# Designing a minibinder against the toxin RelG

A phenylalanine on a surface loop is the most distinctive residue of this site on the bacterial toxin RelG. It lies beside an isoleucine, near strands bearing both hydrophobic residues and arginines. The binder is a helical protein of 89 residues. All structures and outcomes here come from computation, and none from experiment.

Target sequence: MGYKVTWHETAVEDLRRLDEAGAREFVDKVDDHLSEDPLALGKPLKGIFRGLFRYRCGDYRVIYSIDRQEERLVVLTVGHGKEVYRKPG

Starting binder: MSEEEYEKIVRNLAEREENLEFLFKNERFREIFQYYLEYFDNTDDDDAFARFAMVVLRALRVYVKTGDEKKALEAFFKNLEKFEKETFQ

Here is the predicted structure of the unmutated complex.
């Protein structure tokens, strides 16, 4: 039983900014694999971020939330290790 | 942080979940958030995680008090700088 994946506009913005050759494969992995069992495949965040989950595949990572009633996961942001914060130093 | 303080913080966030959206609208915040979540996952540094969470919480409280996203983001970035000095030197 799979969850429906909703890509929030902020996650779409991130994908456009990243514009990486591997982004399609990653999107497919979220849509086809993470969606199958997002509670087991993702890592729950703790503390004030409770309710959010993290999933990593290769250099890509997403933060998402889950609506169990609607069986929907909502992707909030996409990151890529090569374009990370360390650059602004 | 006491369990009572933690529970109060979590309840406050749960009641105002939409307050997190202004932070996620900011691209730089999303990059920093992704970076530090990966850092904490790799290092198991619970004290640094708690201090980072407090940086986010203080920004949220500025937003709740003022309704001003710019002031809240300023608070986030200022307190992030202090967090980084205290954590990494």
């Amino acid at each position: 039983m799979g969850y429906k994946v909703t890509w929030h506009e902020t996650a779409v913005e991130d994908l456009r900014r990243l514009d990486e050759a591997g982004a399609r494969e990653f999107v497919d992995k979220v849509d086809d694999h993470l969606s199958e069992d997002p509670l087991a495949l993702g890592k729950p965040l703790k503390g004030i971020f409770r309710g959010l989950f993290r999933y990593r595949c290769g250099d890509y990572r997403v933060i998402y939330s889950i609506d169990r009633q609607e069986e929907r996961l909502v992707v909030l942001t996409v990151g890529h290790g090569k374009e990370v914060y360390r650059k602004p130093g | 942080m006491s369990e009572e303080e933690y529970e109060k913080i979590v309840r406050n966030l749960a009641e105002r979940e939409e307050n997190l959206e202004f932070l996620f609208k900011n691209e730089r915040f999303r990059e920093i958030f992704q970076y530090y979540l990966e850092y904490f996952d790799n290092t198991d540094d619970d004290d640094a995680f708690a201090r980072f969470a407090m940086v986010v919480l203080r920004a949220l409280r500025v937003y709740v008090k003022t309704g001003d996203e710019k002031k809240a983001l300023e608070a986030f970035f200022k307190n992030l700088e202090k967090f980084e000095k205290e954590t990494f030197q």

In the starting model, binder helix 3 crosses RelG's strands, while helix 4 meets the loop carrying RelG's Ile48 and Phe49. The binder has a Phe49 of its own. Each round makes substitutions in the parent, the best binder so far, and they carry forward only where stated.

Round 1. With phenylalanine in place of Ile9 and tyrosine in place of Ala53, the design is predicted to bind more weakly. Position 9, in helix 1, makes no lasting target contact either way. In helix 4, Tyr53 trades alanine's contact with RelG's Ile48 for Lys46, Gly47 and Phe49, hydrogen bonding to the Lys46 backbone. Binder Asp46 loses its salt bridge, so the ring may disturb the fit.

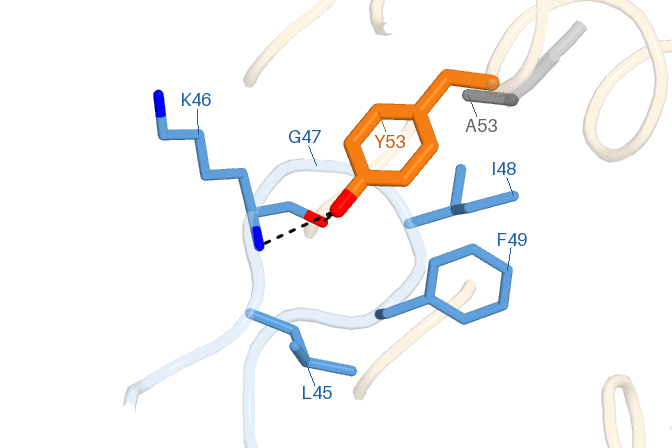
Tyrosine (orange, new) in place of Ala53 (gray, old), with RelG's Leu45 to Phe49 (blue). Only one of the repeated predictions is pictured each time, with dashes for its possible hydrogen bonds; the text goes by what most predictions agree on, which may be fewer bonds.

Round 2. Aspartate in place of Glu31 leaves predicted binding about the same. Both acids reach from helix 3 to form a salt bridge with RelG's Arg17, so the extra length of glutamate seems unnecessary.

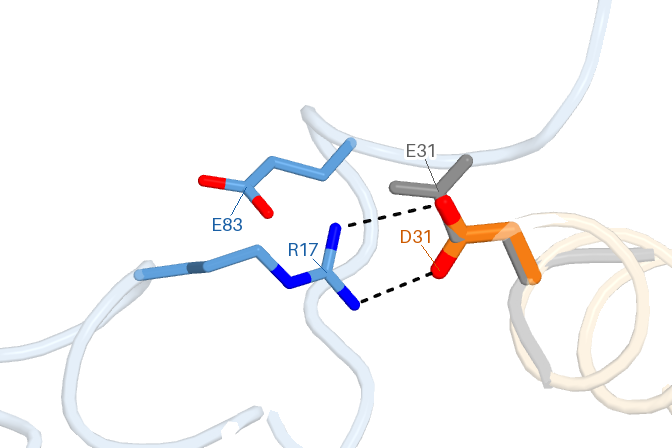
Aspartate in place of Glu31, with RelG's Arg17 and Glu83.

Round 3. Histidine in place of Phe24 and methionine in place of Phe33 give a design predicted to bind far more weakly. In the parent, Phe24 of helix 2 rests on RelG's Thr77, and Phe33 of helix 3 covers RelG's Leu45, Phe49 and Ile63. The variant cannot be placed reliably on the target. Lost hydrophobic packing is a plausible cause, though neither substitution can be singled out.

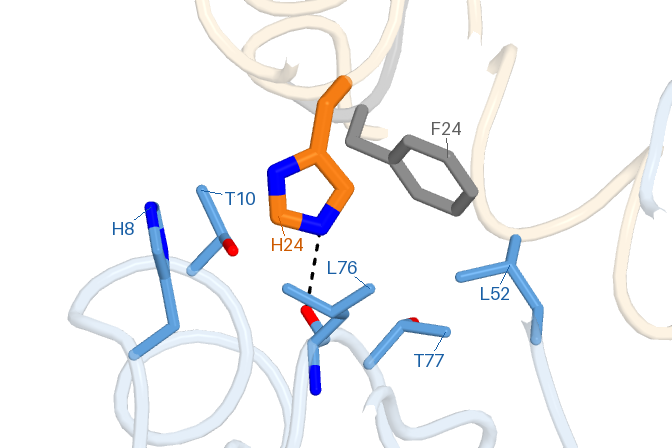
Histidine in place of Phe24, with RelG's Leu52, Leu76 and Thr77.

Round 4. A design with leucine in place of Gln34 and isoleucine in place of Phe49 is predicted to bind more weakly. Leu34, in helix 3, still touches RelG's Ile63 and Thr77 but cannot make glutamine's hydrogen bond to the Thr77 backbone. Ile49, in helix 4, loses the ring's contacts with RelG's Lys46 and Phe49. Either loss could matter.

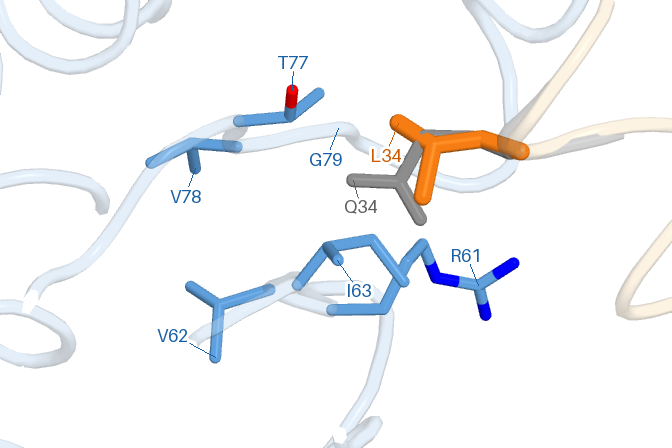
Leucine in place of Gln34, with RelG's Arg61, Ile63 and Thr77.

Round 5. Glutamine in place of Tyr36 and isoleucine in place of Leu57 weaken predicted binding. Position 36 has no stable target contact before or after, while Ile57 sits more firmly against RelG's Ile48. Elsewhere, binder Asp41 loses its salt bridge to RelG's Lys43, and Phe24 and Arg30 of the binder lose packing, which suggests an indirect cost.

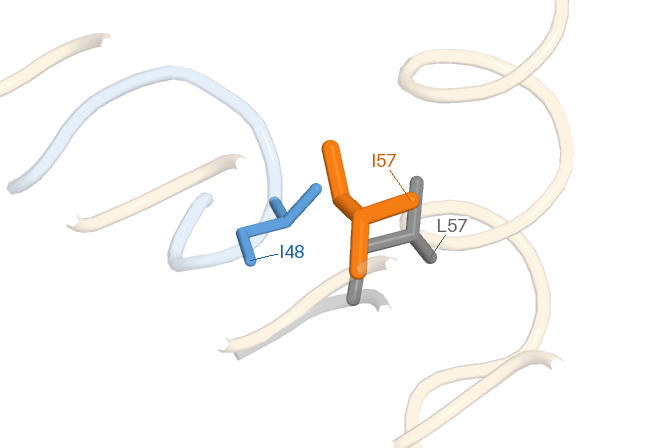
Isoleucine in place of Leu57, with RelG's Ile48.

Round 6. With histidine in place of its Phe49, the binder is predicted to bind more weakly. Phenylalanine lies against RelG's Lys46 and Phe49, whereas histidine only grazes them. This lone substitution suggests that the loop prefers a larger, less polar ring.

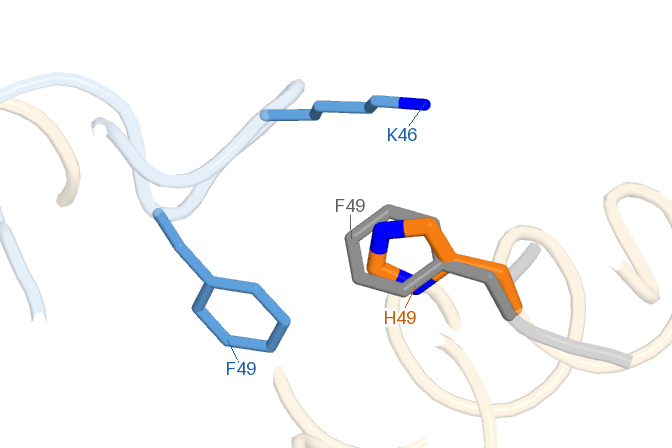
Histidine in place of binder Phe49, with RelG's Lys46 and Phe49.

Round 7. Glutamate in place of Ala53 gives a design predicted to bind far more tightly, and it becomes the parent. Glu53 keeps the packing against RelG's Ile48 and adds a hydrogen bond to its backbone, presumably accepted from the amide NH. Arg11, Ala14 and Glu15 of binder helix 1 also close around that isoleucine, so securing the loop may help bury it.

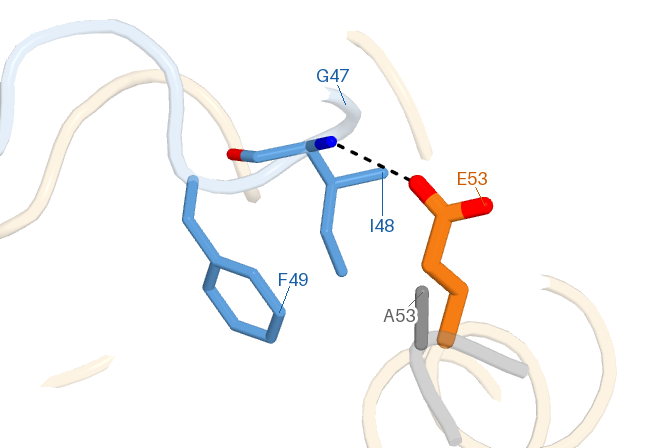
Glutamate in place of Ala53, with RelG's Gly47, Ile48 and Phe49.

Round 8. With phenylalanine in place of Gln34 and aspartate in place of Glu38, predicted binding is far weaker. Phe34 touches more of RelG's strands, and Asp38 adds RelG's Arg54 to the existing salt bridges with Arg56 and Arg61. However, helix 1 loses its hold on RelG's Ile48. Accommodating the new side chains may shift the binder at the loop's expense.

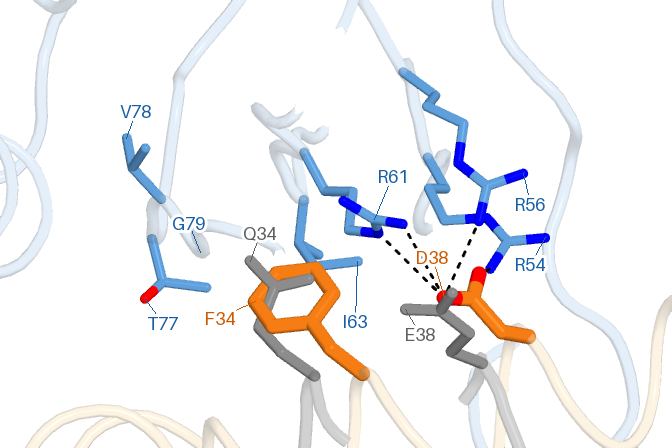
Phenylalanine in place of Gln34 and aspartate in place of Glu38, with RelG's Arg54, Arg56, Arg61 and Ile63.

Round 9. Serine in place of Glu38 and tyrosine in place of Phe52 make little difference to predicted binding. Serine gives up the salt bridges to RelG's Arg56 and Arg61, while Tyr52 preserves helix 4's aromatic contact with RelG's Phe49. Those bridges may contribute little, unless the tyrosine compensates.

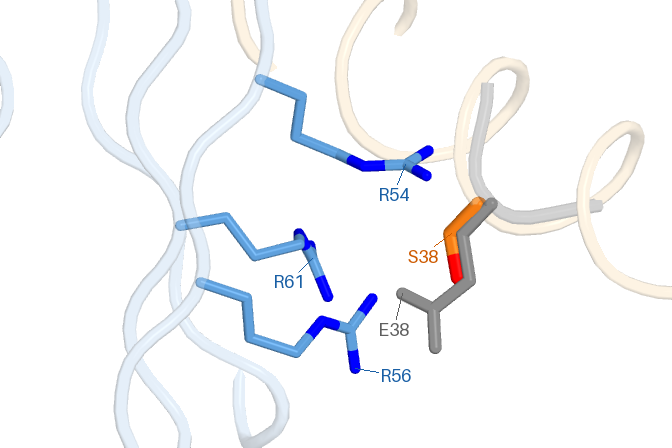
Serine in place of Glu38, with RelG's Arg54, Arg56 and Arg61.

Round 10. The design with leucine in place of Arg30 and lysine in place of Gln34 is predicted to bind far more weakly. No dependable arrangement of the complex emerges. The parent's Arg30 pairs with Glu13 and Asp14 on a RelG helix, which leucine cannot do, and lysine brings a charge to where Gln34 meets RelG's Ile63. Both could unsettle helix 3.

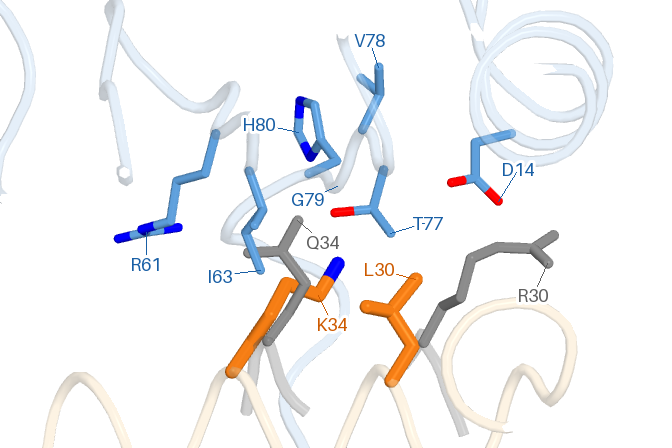
Leucine in place of Arg30 and lysine in place of Gln34, with RelG's Asp14, Ile63 and Thr77.

Round 11. Arginine in place of Lys25 and isoleucine in place of Asp46 leave predicted binding essentially unchanged. Position 25 only brushes RelG's Thr10 in either form. Ile46 drops the salt bridge to RelG's Lys46, a pairing that appears dispensable.

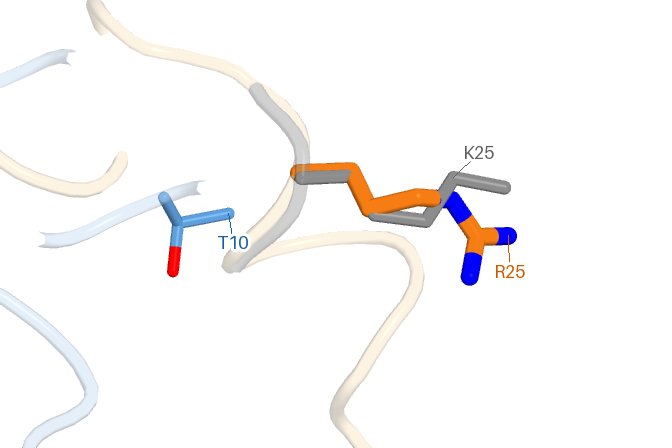
Arginine in place of Lys25, with RelG's Thr10.

Round 12. With arginine in place of Glu53, the design is predicted to bind far more weakly. Arg53 leans on RelG's Phe49 and abandons both the packing and the backbone hydrogen bond at Ile48, which binder Glu15 also leaves. Arginine's side chain cannot accept that bond, supporting the idea that an acceptor suits this position.

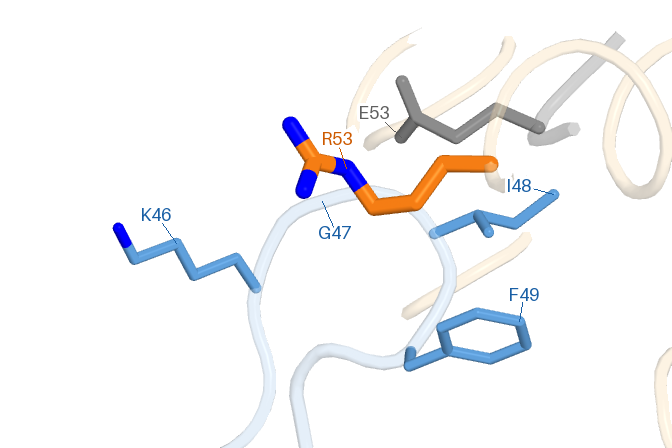
Arginine in place of Glu53, with RelG's Lys46 to Phe49.

Round 13. Isoleucine in place of Ala14 weakens predicted binding. Alanine fits against RelG's Ile48, but the larger residue hardly meets it, and binder Glu15 and Glu17 lose packing too. The branched side chain probably holds helix 1 away from the loop.

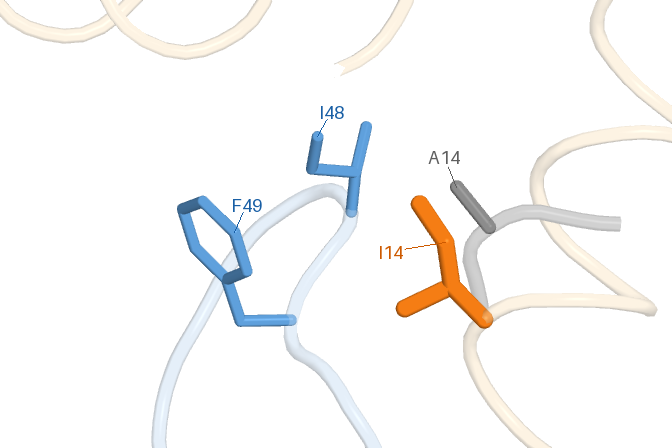
Isoleucine in place of Ala14, with RelG's Ile48 and Phe49.

Round 14. Given asparagine in place of Glu17 and arginine in place of Lys25, the design is predicted to bind more weakly. Glu17, in helix 2, lies against RelG's Leu52 and Leu76 and hydrogen bonds to Ser65, while the shorter asparagine only skims Arg50 and Leu52. Arg25 remains peripheral and appears tolerated in round 11, making position 17 the likelier cause.

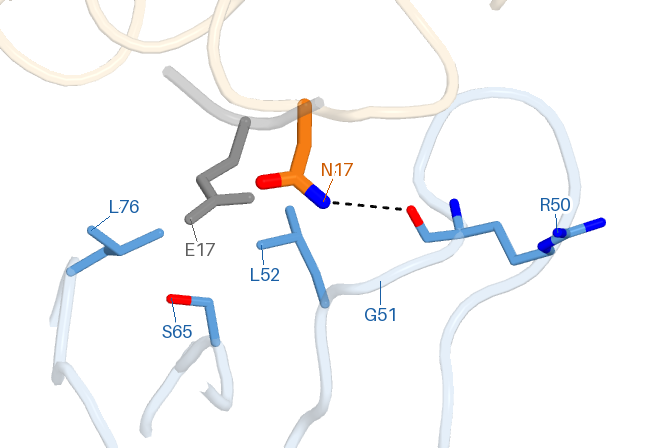
Asparagine in place of Glu17, with RelG's Arg50, Leu52, Ser65 and Leu76.

Round 15. With lysine in place of Glu31 and tryptophan in place of Phe33, the design is predicted to bind more tightly, and both carry forward into the new parent. Trp33 keeps RelG's Phe49, Leu52 and Ile63 as partners and exchanges Leu45 for Thr77. Lys31 packs against RelG's Arg17, replacing a salt bridge with a normally unfavorable pairing of like charges. The broader ring may help, but the contacts do not clearly explain the gain.

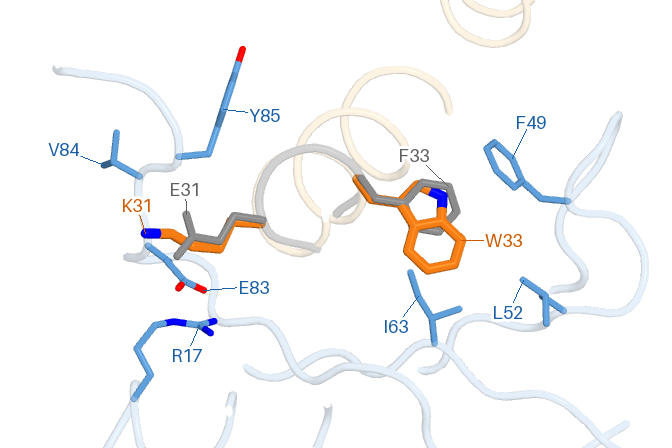
Lysine in place of Glu31 and tryptophan in place of Phe33, with RelG's Arg17, Phe49, Leu52 and Ile63.

Round 16. Phenylalanine in place of Arg11 and arginine in place of Gln34 yield weaker predicted binding. Position 11 still touches RelG's Ile48. Arg34 gains hydrogen bonds and salt bridges, the latter to RelG's Asp14 and Glu83, but loses glutamine's contact with Ile63 and its bond to the Arg61 backbone. The new pairings may not repay the cost of removing water from the charges.

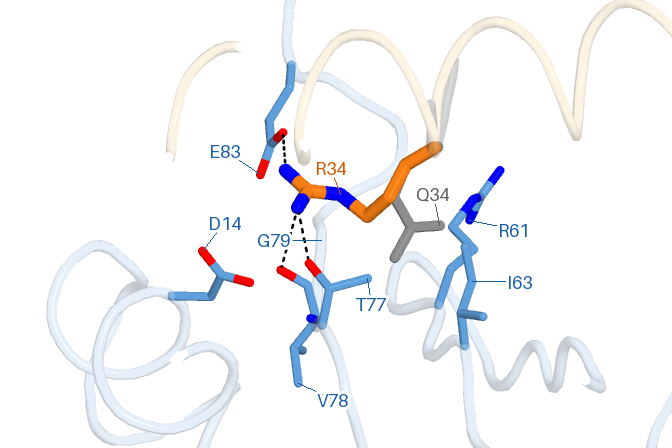
Arginine in place of Gln34, with RelG's Asp14, Arg61, Thr77 and Glu83.

Round 17. With phenylalanine in place of Trp33 and aspartate in place of Glu38, the design is predicted to bind about as tightly as the parent. Phe33 covers RelG's Leu45, Phe49 and Ile63, and Asp38 pairs with RelG's Arg54 and Arg61, leaving Arg56. Either ring seems to serve, which cautions against crediting round 15 to tryptophan alone.

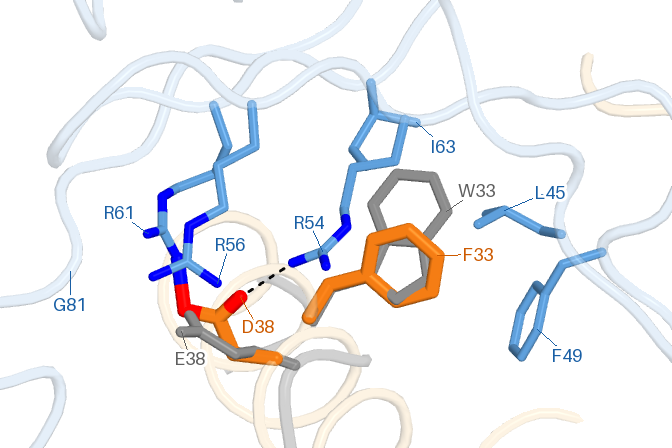
Phenylalanine in place of Trp33 and aspartate in place of Glu38, with RelG's Phe49, Arg54, Arg61 and Ile63.

Round 18. Glutamine in place of Arg30 and serine in place of Phe49 give a binder predicted to bind far more weakly. Gln30 offers only a hydrogen bond to RelG's Asp14, where arginine forms salt bridges with both Glu13 and Asp14. Ser49 loses the ring's hold on the RelG loop. Separate parts of the interface thus loosen together, which may explain the size of the effect.

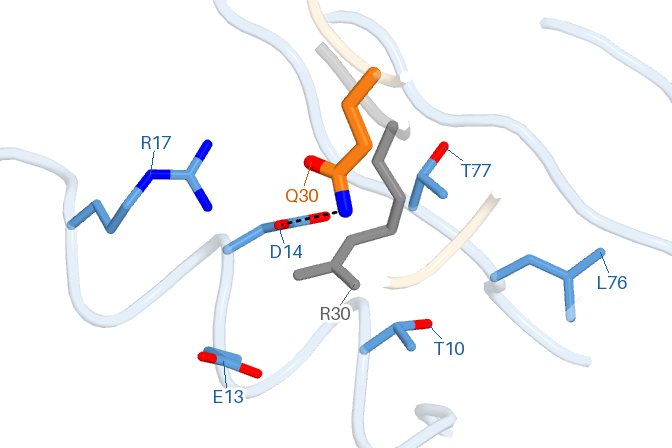
Glutamine in place of Arg30, with RelG's Thr10, Glu13 and Asp14.

Round 19. With isoleucine in place of Tyr6, the design is predicted to bind more weakly. Neither residue makes a lasting target contact, yet binder Arg11 and Glu15 come away from RelG's Ile48. Tyr6 may help position helix 1 from within the binder.

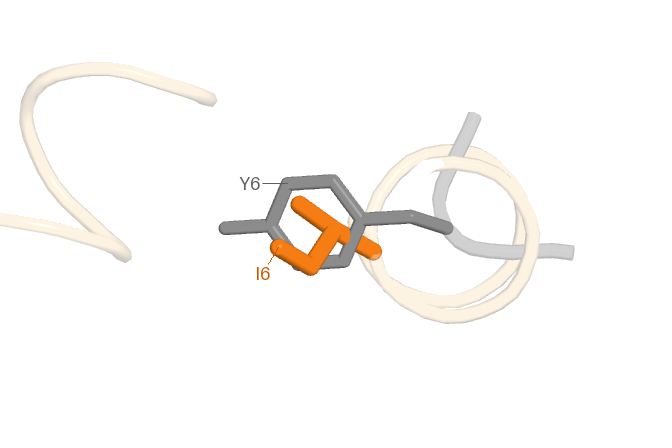
Isoleucine in place of Tyr6, with no RelG residue near enough to draw.

The best design is that of round 15. It carries Lys31, Trp33 and Glu53 and is predicted to bind far more tightly than the start, with a confidently modelled interface.

Final binder: MSEEEYEKIVRNLAEREENLEFLFKNERFRKIWQYYLEYFDNTDDDDAFARFEMVVLRALRVYVKTGDEKKALEAFFKNLEKFEKETFQ

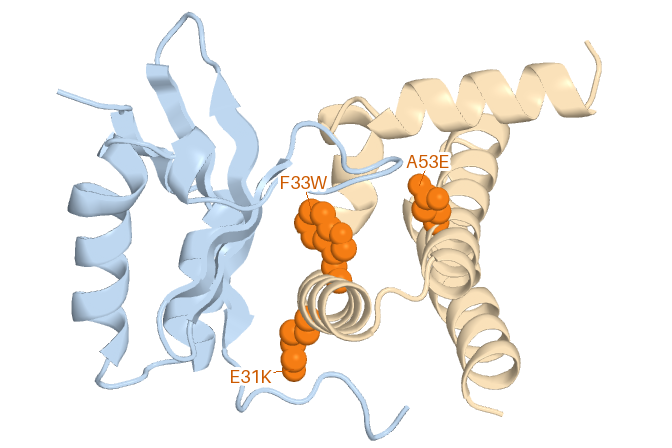
The final complex, with RelG pale blue, the binder pale orange and side chains that differ from the start as orange spheres.

The predictions favor a binder that encloses RelG's Ile48 and Phe49 loop. The clearest preferences, from single substitutions in the binder, are glutamate at 53 to accept a backbone hydrogen bond, phenylalanine at 49 for hydrophobic packing, a small residue at 14, and Tyr6, apparently as indirect support. Paired substitutions suggest a large aromatic at 33, arginine at 30 facing RelG's Glu13 and Asp14, glutamine at 34 against the strands, and glutamate at 17 reaching RelG's Ser65.

The salt bridges from binder positions 31, 38 and 46 look replaceable. The predictions disfavor arginine at 53, isoleucine at 14 and smaller or more polar residues at 49. Every design replacing Gln34 is also predicted to bind more weakly, even when that position gains contacts, although each carries a second substitution.